An isoleucine near the end of a helix, just ahead of a proline-bearing loop, marks this site on the bacterial regulatory protein ArsR. The binder is a nanobody, and each candidate carries mutations to the best design so far, called the template. All structures and binding effects here come from computation, not from measurement.

Target: MTRESDGPAVAQLELGAVLSALADPHRRRIVTELVIAPEDVERSCSSFQAPVSKSTMTHHFKVLSDSGLIRTTDYGNRKGVTLRRTDLNTRFPGLLDLLASEATP

Starting nanobody: QLQLQESGPGLVKPSETLSLTCTVSGGYSVSDRAVYGWIRQPPGKGLEWIGHIDYTGNTLYEPSLENRVTISVDTSKNQFSLKLSSVTAADTAVYYCARYDISTSRHHRGQGTLVTVSS

A model of the two together, with the target as the first chain:
Amino acid sequence: MTRESDGPAVAQLELGAVLSALADPHRRRIVTELVIAPEDVERSCSSFQAPVSKSTMTHHFKVLSDSGLIRTTDYGNRKGVTLRRTDLNTRFPGLLDLLASEATP
Amino acid sequence: QLQLQESGPGLVKPSETLSLTCTVSGGYSVSDRAVYGWIRQPPGKGLEWIGHIDYTGNTLYEPSLENRVTISVDTSKNQFSLKLSSVTAADTAVYYCARYDISTSRHHRGQGTLVTVSS
């Protein structure tokens, strides 16, 4: 049985929580990679490289999910990550565009 | 109008190299501020990200494929390519090329091409 994370509904997305989640450079890089990906395809949590522990990465994904930036899906033996692109574009027009422009000079 | 066209052999023998090319046309250049990538869909499964290359030449690959995959750009032909070495039946899939335009934030995906790995 797969289990998706219970993030905030679109109407409950809060800019402060989103900005706080993006303040950390590792969390910001995770989201930016998803924003600029050539297609919105679910990625394994393990596909994200970072010079931090696995427990720290698990924490980062939880913070991102609780803020509403991503959705995680638990398959038991792995977790997948998707960007909540449509929700974020609806609630905060231009936010993801800003992230994309900052990530590529 | 942007067009992405996959091309390459539809049948590849096990242990050989799968080689695909994506031609970019419609007034767009592989040198544009964009990210170019490959994804695939094995039969009966969901889409799998393979990797991508950005306009500065930086690559990122799915870790489980990293040792077998190369994505490259040929600016003279306005193309980007995928090479996947040492293929097995597990690499049978529909392969799509895709483009994310950094300036417009638009995604485009090609029509896809079936590659079968079989003796």

Numbering is sequential along each chain and follows no antibody scheme.

## Positions 33, 60 and 98

How does a candidate with Arg33 to Gly, Leu60 to Gly and Ala98 to Phe stack up against the template? Far behind it in predicted binding.

Gly33 gives up arginine's hydrogen bonds to target Thr104 and the Pro105 backbone, while Gly60 loses glancing contacts with target Glu33 and Arg43. Phe98 rests against target Pro38, as alanine does. The missing bonds may matter, but no single mutation can take the blame.

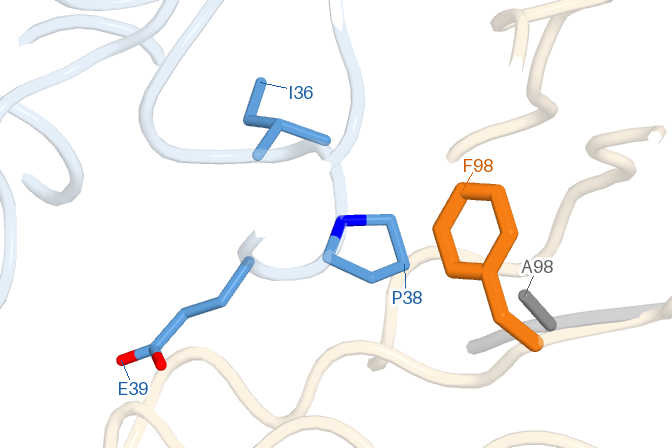
Ala98 to Phe, with the old side chain gray, the new one orange, and target Ile36, Pro38 and Glu39 blue. These views use one predicted model apiece and draw its polar contacts as dashes; the text counts only contacts that most of the models share.

## Tyrosine at 33

If the template acquires Arg33 to Tyr, which way does binding move? Sharply downward, the prediction says.

This CDR1 tyrosine still hydrogen-bonds to target Thr104 and lies against Pro105, but neither it nor binder Tyr55 bonds to the Pro105 backbone. Arginine's flexible, charged side chain may better suit the end of the target chain.

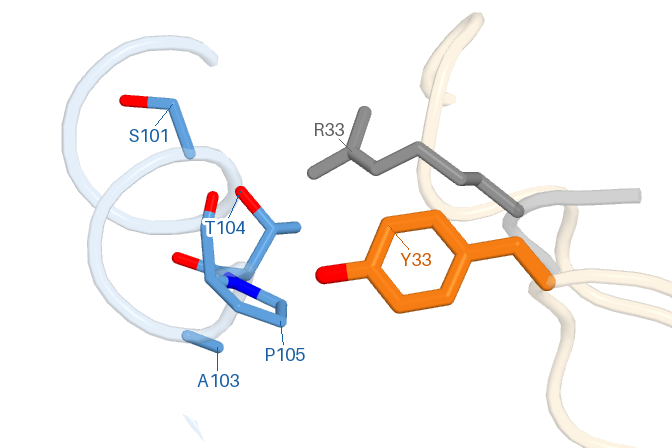
Arg33 to Tyr, beside target Thr104 and Pro105.

## Tyrosine at 107

Is the His107 to Tyr candidate a poorer binder than the template? Yes, it is predicted to be much poorer.

In CDR3, histidine hydrogen-bonds to the backbone of target Ala37 and touches Pro38 and Glu39. Tyrosine may be too long for that fit, though the candidate yields no reliable complex to inspect.

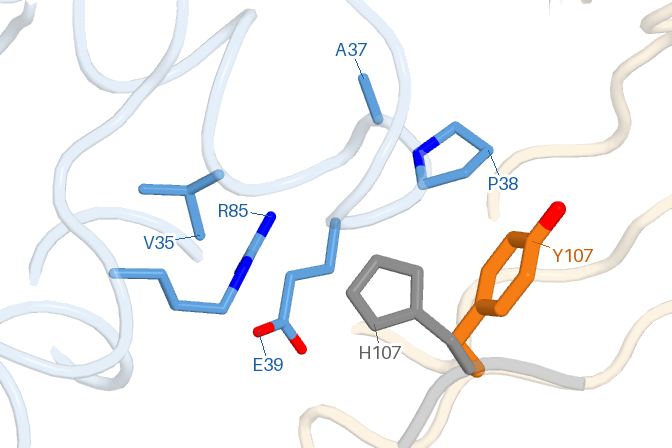
His107 to Tyr, with target Ala37, Pro38 and Glu39.

## Asparagine at 33

Is it true that Arg33 to Asn impairs recognition of the target? Yes, modelled recognition suffers.

Asparagine only grazes target Thr104 and makes neither of arginine's hydrogen bonds. Like tyrosine, it misses the target's Pro105 backbone, suggesting that polarity alone is not enough.

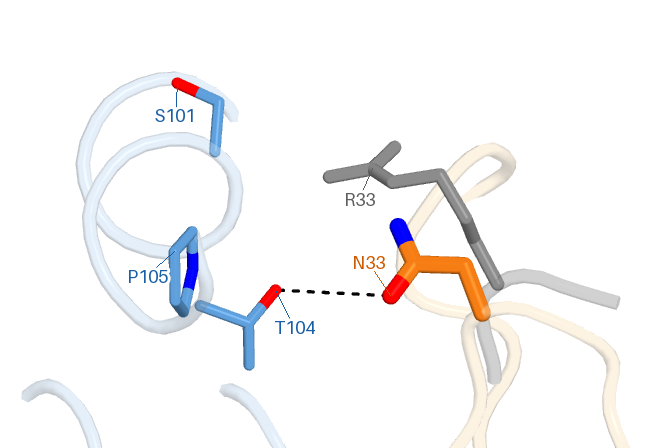
Arg33 to Asn, near target Thr104 and Pro105.

## Threonine at 100

Where does Tyr100 to Thr stand against the template? Behind it in computed binding.

This CDR3 residue keeps touching target Ile36 but trades contact with Pro38 for a hydrogen bond to the Ala37 backbone. Binder Ser105 also loses its bond to target Asp97. New contacts, including one between binder His107 and target Arg85, apparently do not repay the loss of the ring.

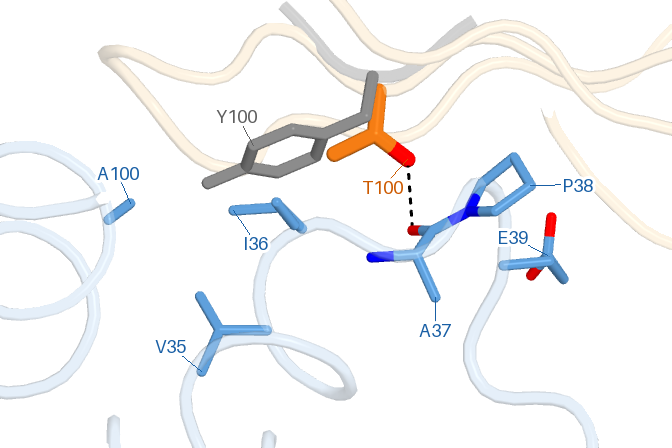
Tyr100 to Thr, with target Ile36, Ala37 and Pro38.

## Tyrosine at 54

Suppose the template takes on Asp54 to Tyr: where does binding go? Upward, by prediction, and this candidate becomes the template.

Aspartate at this CDR2 position has no lasting target contact, whereas tyrosine lies against target Thr104 and Pro105. Binder Thr56 and Asn58 also meet that proline, although binder Tyr55 loses its bond there. Aromatic rings pair well with proline, which plausibly explains the gain.

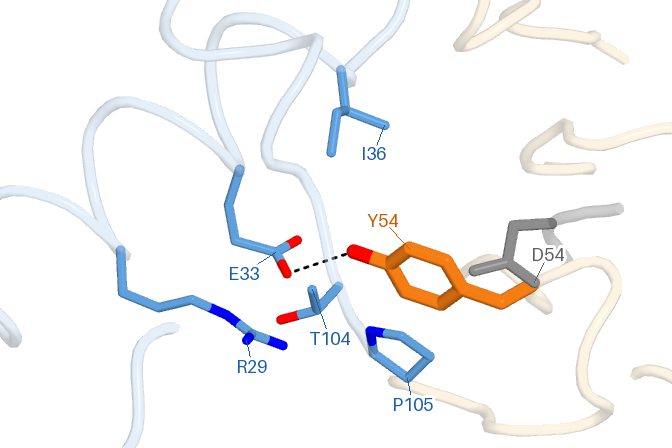
Asp54 to Tyr, with target Glu33, Thr104 and Pro105.

## Arginine at 54

Does Tyr54 to Arg make a poorer binder? Yes, its predicted binding is weaker, so tyrosine stays.

Arginine forms a salt bridge with target Glu33 and a hydrogen bond to the Thr104 backbone. However, the ring's packing disappears, as does the contact between binder Asn58 and target Pro105. Covering this surface seems worth more than polar bonds that must compete with water.

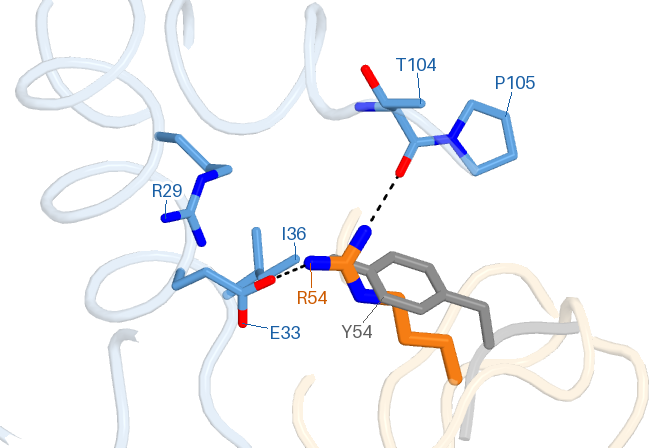
Tyr54 to Arg, with target Glu33, Thr104 and Pro105.

## Methionine at 35

Binder Val35 to Met would impair recognition: true or false? True, and the predicted loss is large.

This CDR1 valine sits against target Ile36. With methionine, no dependable bound arrangement emerges, so crowding by the longer side chain is only an inference.

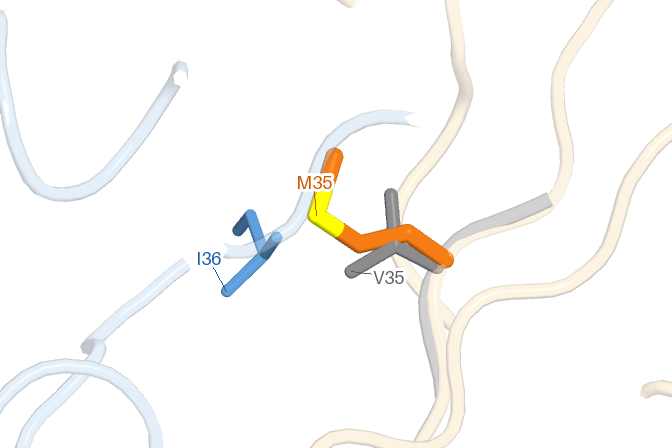
Binder Val35 to Met, beside target Ile36.

## Isoleucine at 35

How does binder Val35 to Ile compare with the template? It trails in modelled binding.

Isoleucine keeps the contact with target Ile36, but binder Trp49 parts from target Val41, and binder Ala98 from target Pro38. Even one added carbon may shift how the nanobody sits.

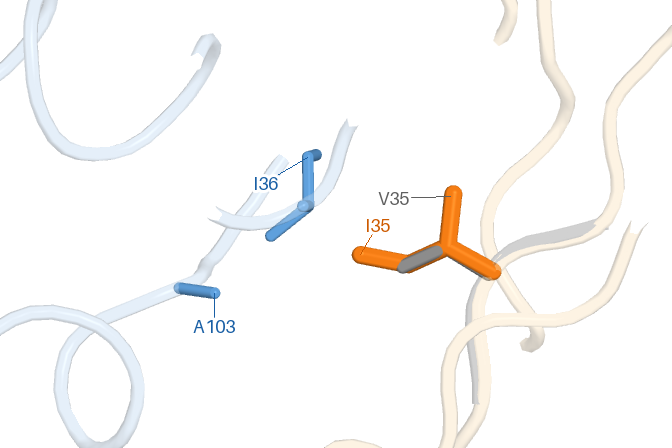
Binder Val35 to Ile, with target Ile36 and Ala103.

## Leucine at 100

If Tyr100 to Leu enters the template, which direction does binding take? A steep fall is expected.

In the current template, tyrosine spans target Ile36 and Ala100. The leucine candidate cannot be placed with confidence, so contacts offer no explanation, though it shares the loss of a ring with the threonine candidate.

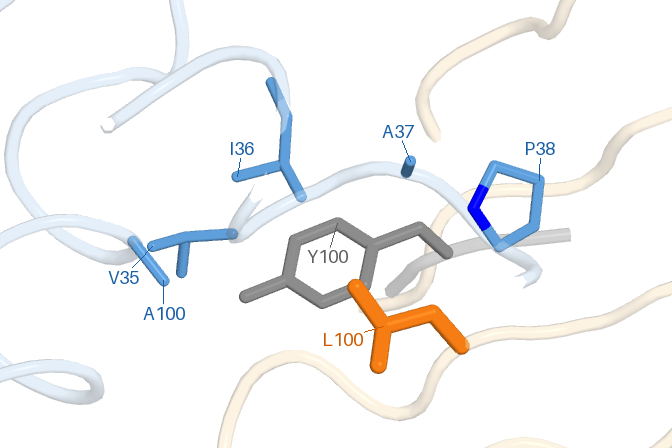
Tyr100 to Leu, with target Ile36, Pro38 and Ala100.

## Valine at 102

Is the Ile102 to Val candidate a weaker binder than the template? Yes, as computed.

The CDR3 isoleucine only brushes target Ala100 and Ser101. Valine meets target Thr104 instead, while binder Tyr54 loses that contact and binder Thr56 and Asn58 leave target Pro105. The cost may therefore arise indirectly, in CDR2.

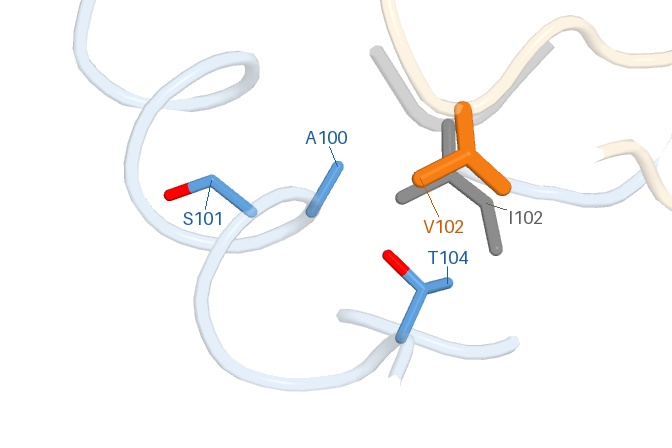
Ile102 to Val, with target Ala100, Ser101 and Thr104.

## Phenylalanine at 100

Is it true that Tyr100 to Phe impairs recognition? No, predicted recognition improves, and the mutation joins the template.

Both rings touch target Ile36 and Ala100, so the contacts do not explain the gain. Perhaps this nonpolar patch prefers a ring with no hydroxyl to strip of water.

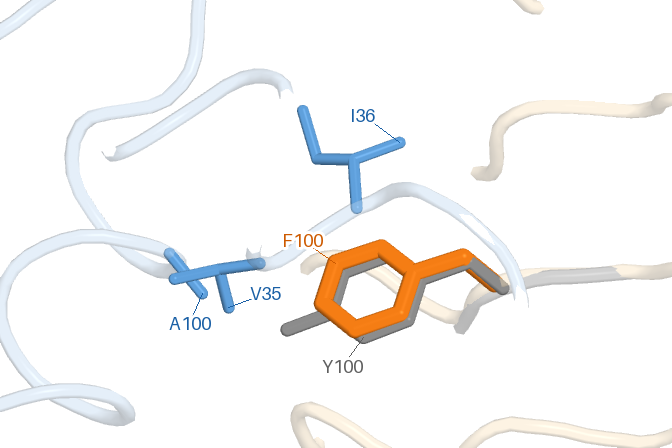
Tyr100 to Phe, with target Val35, Ile36 and Ala100.

## Isoleucine at 100

How does Phe100 to Ile fare against the template? It falls far behind in predicted binding.

Isoleucine touches target Ile36, Ala37 and Pro38 but leaves Ala100. Binder His52 and Tyr54 lose hydrogen bonds to target Glu33, and Tyr54 also loses target Thr104. Replacing the flat ring with a branched chain appears to unsettle the neighboring loop.

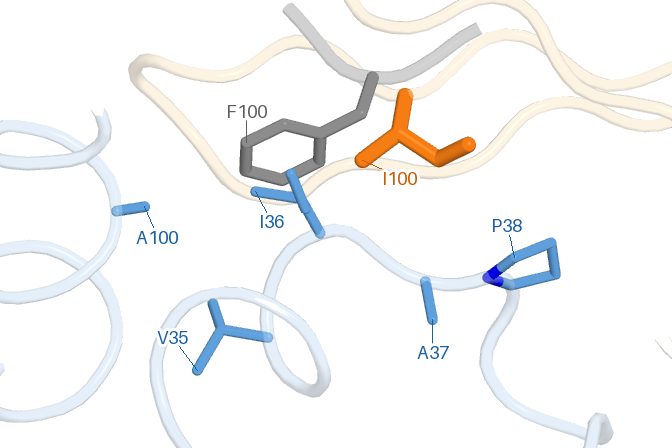
Phe100 to Ile, with target Ile36, Ala37, Pro38 and Ala100.

## Positions 30, 102 and 107

Were the template to acquire Val30 to Ile, Ile102 to Phe and His107 to Phe, how would binding move? Far downward, according to the prediction.

Position 30 has no stable target contact either way, and Phe102 reaches target Ile36 and Ala103. Phe107 touches target Ala37 and Pro38 but cannot reproduce histidine's hydrogen bonds to the backbone of target Val35, Ile36 and Ala37. The CDR2 bonds to target Glu33 also vanish. Losing histidine is a plausible cause, but it is not isolated here.

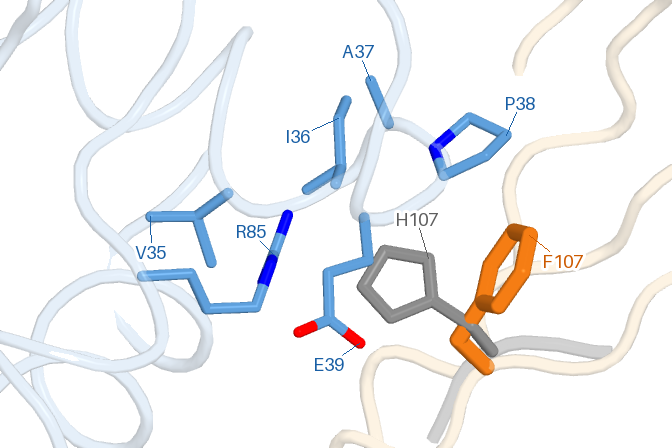
His107 to Phe, with target Val35, Ile36, Ala37 and Pro38.

## Positions 35, 56 and 102

Do Val35 to Leu, Thr56 to Ser and Ile102 to Trp make the nanobody a poorer binder? Yes, a far poorer one is predicted.

In the template, valine meets target Ile36, threonine meets target Pro105, and isoleucine skims target Ala100 and Ser101. The candidate has no trustworthy bound structure. Extra bulk at 35 or 102 would fit earlier results, but the effects cannot be separated.

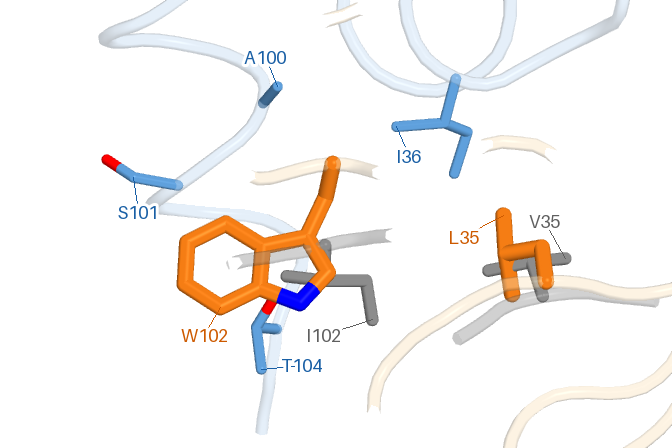
Binder Ile102 to Trp and Val35 to Leu, with target Ile36, Ala100 and Ser101.

## Positions 36, 98 and 100

Together, Tyr36 to His, Ala98 to Phe and Phe100 to Leu would impair recognition: true or false? False. Modelled recognition improves, and all three are carried forward.

Binder position 36 makes no consistent target contact before or after. Phe98 extends alanine's contact with target Pro38 to Ile36 and Ala37, while Leu100 retains target Ile36 and Ala100. The binder's framework residues Leu47 and Trp49 gain backbone-to-backbone hydrogen bonds with target Glu42. Since Leu100 fares badly alone, a ring at 98 may compensate for the one removed, although no mutation can be credited separately.

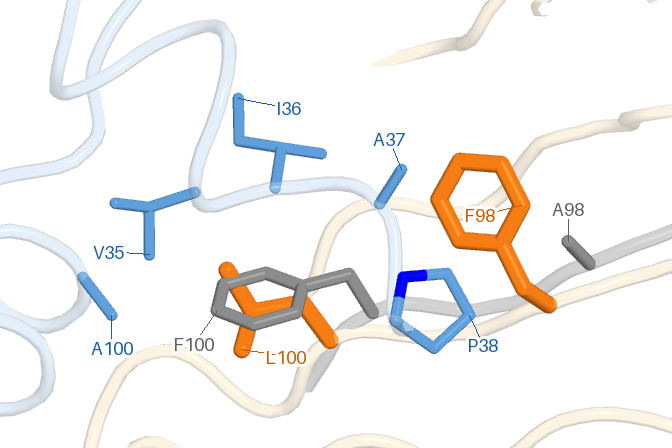
Phe100 to Leu and Ala98 to Phe, with target Ile36, Ala37, Pro38 and Ala100.

## What the target favors

That candidate is the best overall, with predicted binding far above the start. It differs from the start by Tyr36 to His, Asp54 to Tyr, Ala98 to Phe and Tyr100 to Leu.

Final nanobody: QLQLQESGPGLVKPSETLSLTCTVSGGYSVSDRAVHGWIRQPPGKGLEWIGHIYYTGNTLYEPSLENRVTISVDTSKNQFSLKLSSVTAADTAVYYCFRLDISTSRHHRGQGTLVTVSS

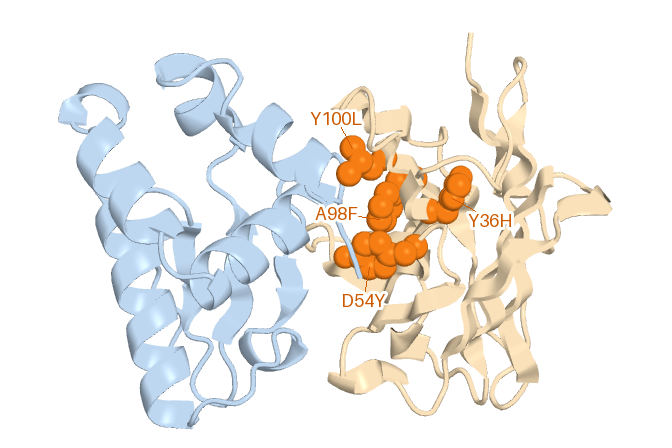
The whole final complex, with the target pale blue, the binder pale orange and side chains that differ from the start as orange spheres.

The predictions favor snug nonpolar packing around target Ile36 and Pro38. On the binder, that means a small valine at 35 and an aromatic ring in CDR3, either Phe100 or, better, Phe98 in combination with Leu100 and His36.

Around this core, they favor binder Tyr54 against target Thr104 and Pro105, binder His52 and Tyr54 bonded to target Glu33, and binder His107 bonded to the backbone where the target helix ends. The framework extends the interface along the target strand at Glu42. Binder Arg33 and Ile102 outrank their tested replacements, although Arg33 shows no steady contact in the final complex.

The same predictions argue against enlarging binder residue 35, placing a charged residue at 54, substituting a larger ring at 107, or removing the ring at 100 without supplying one nearby.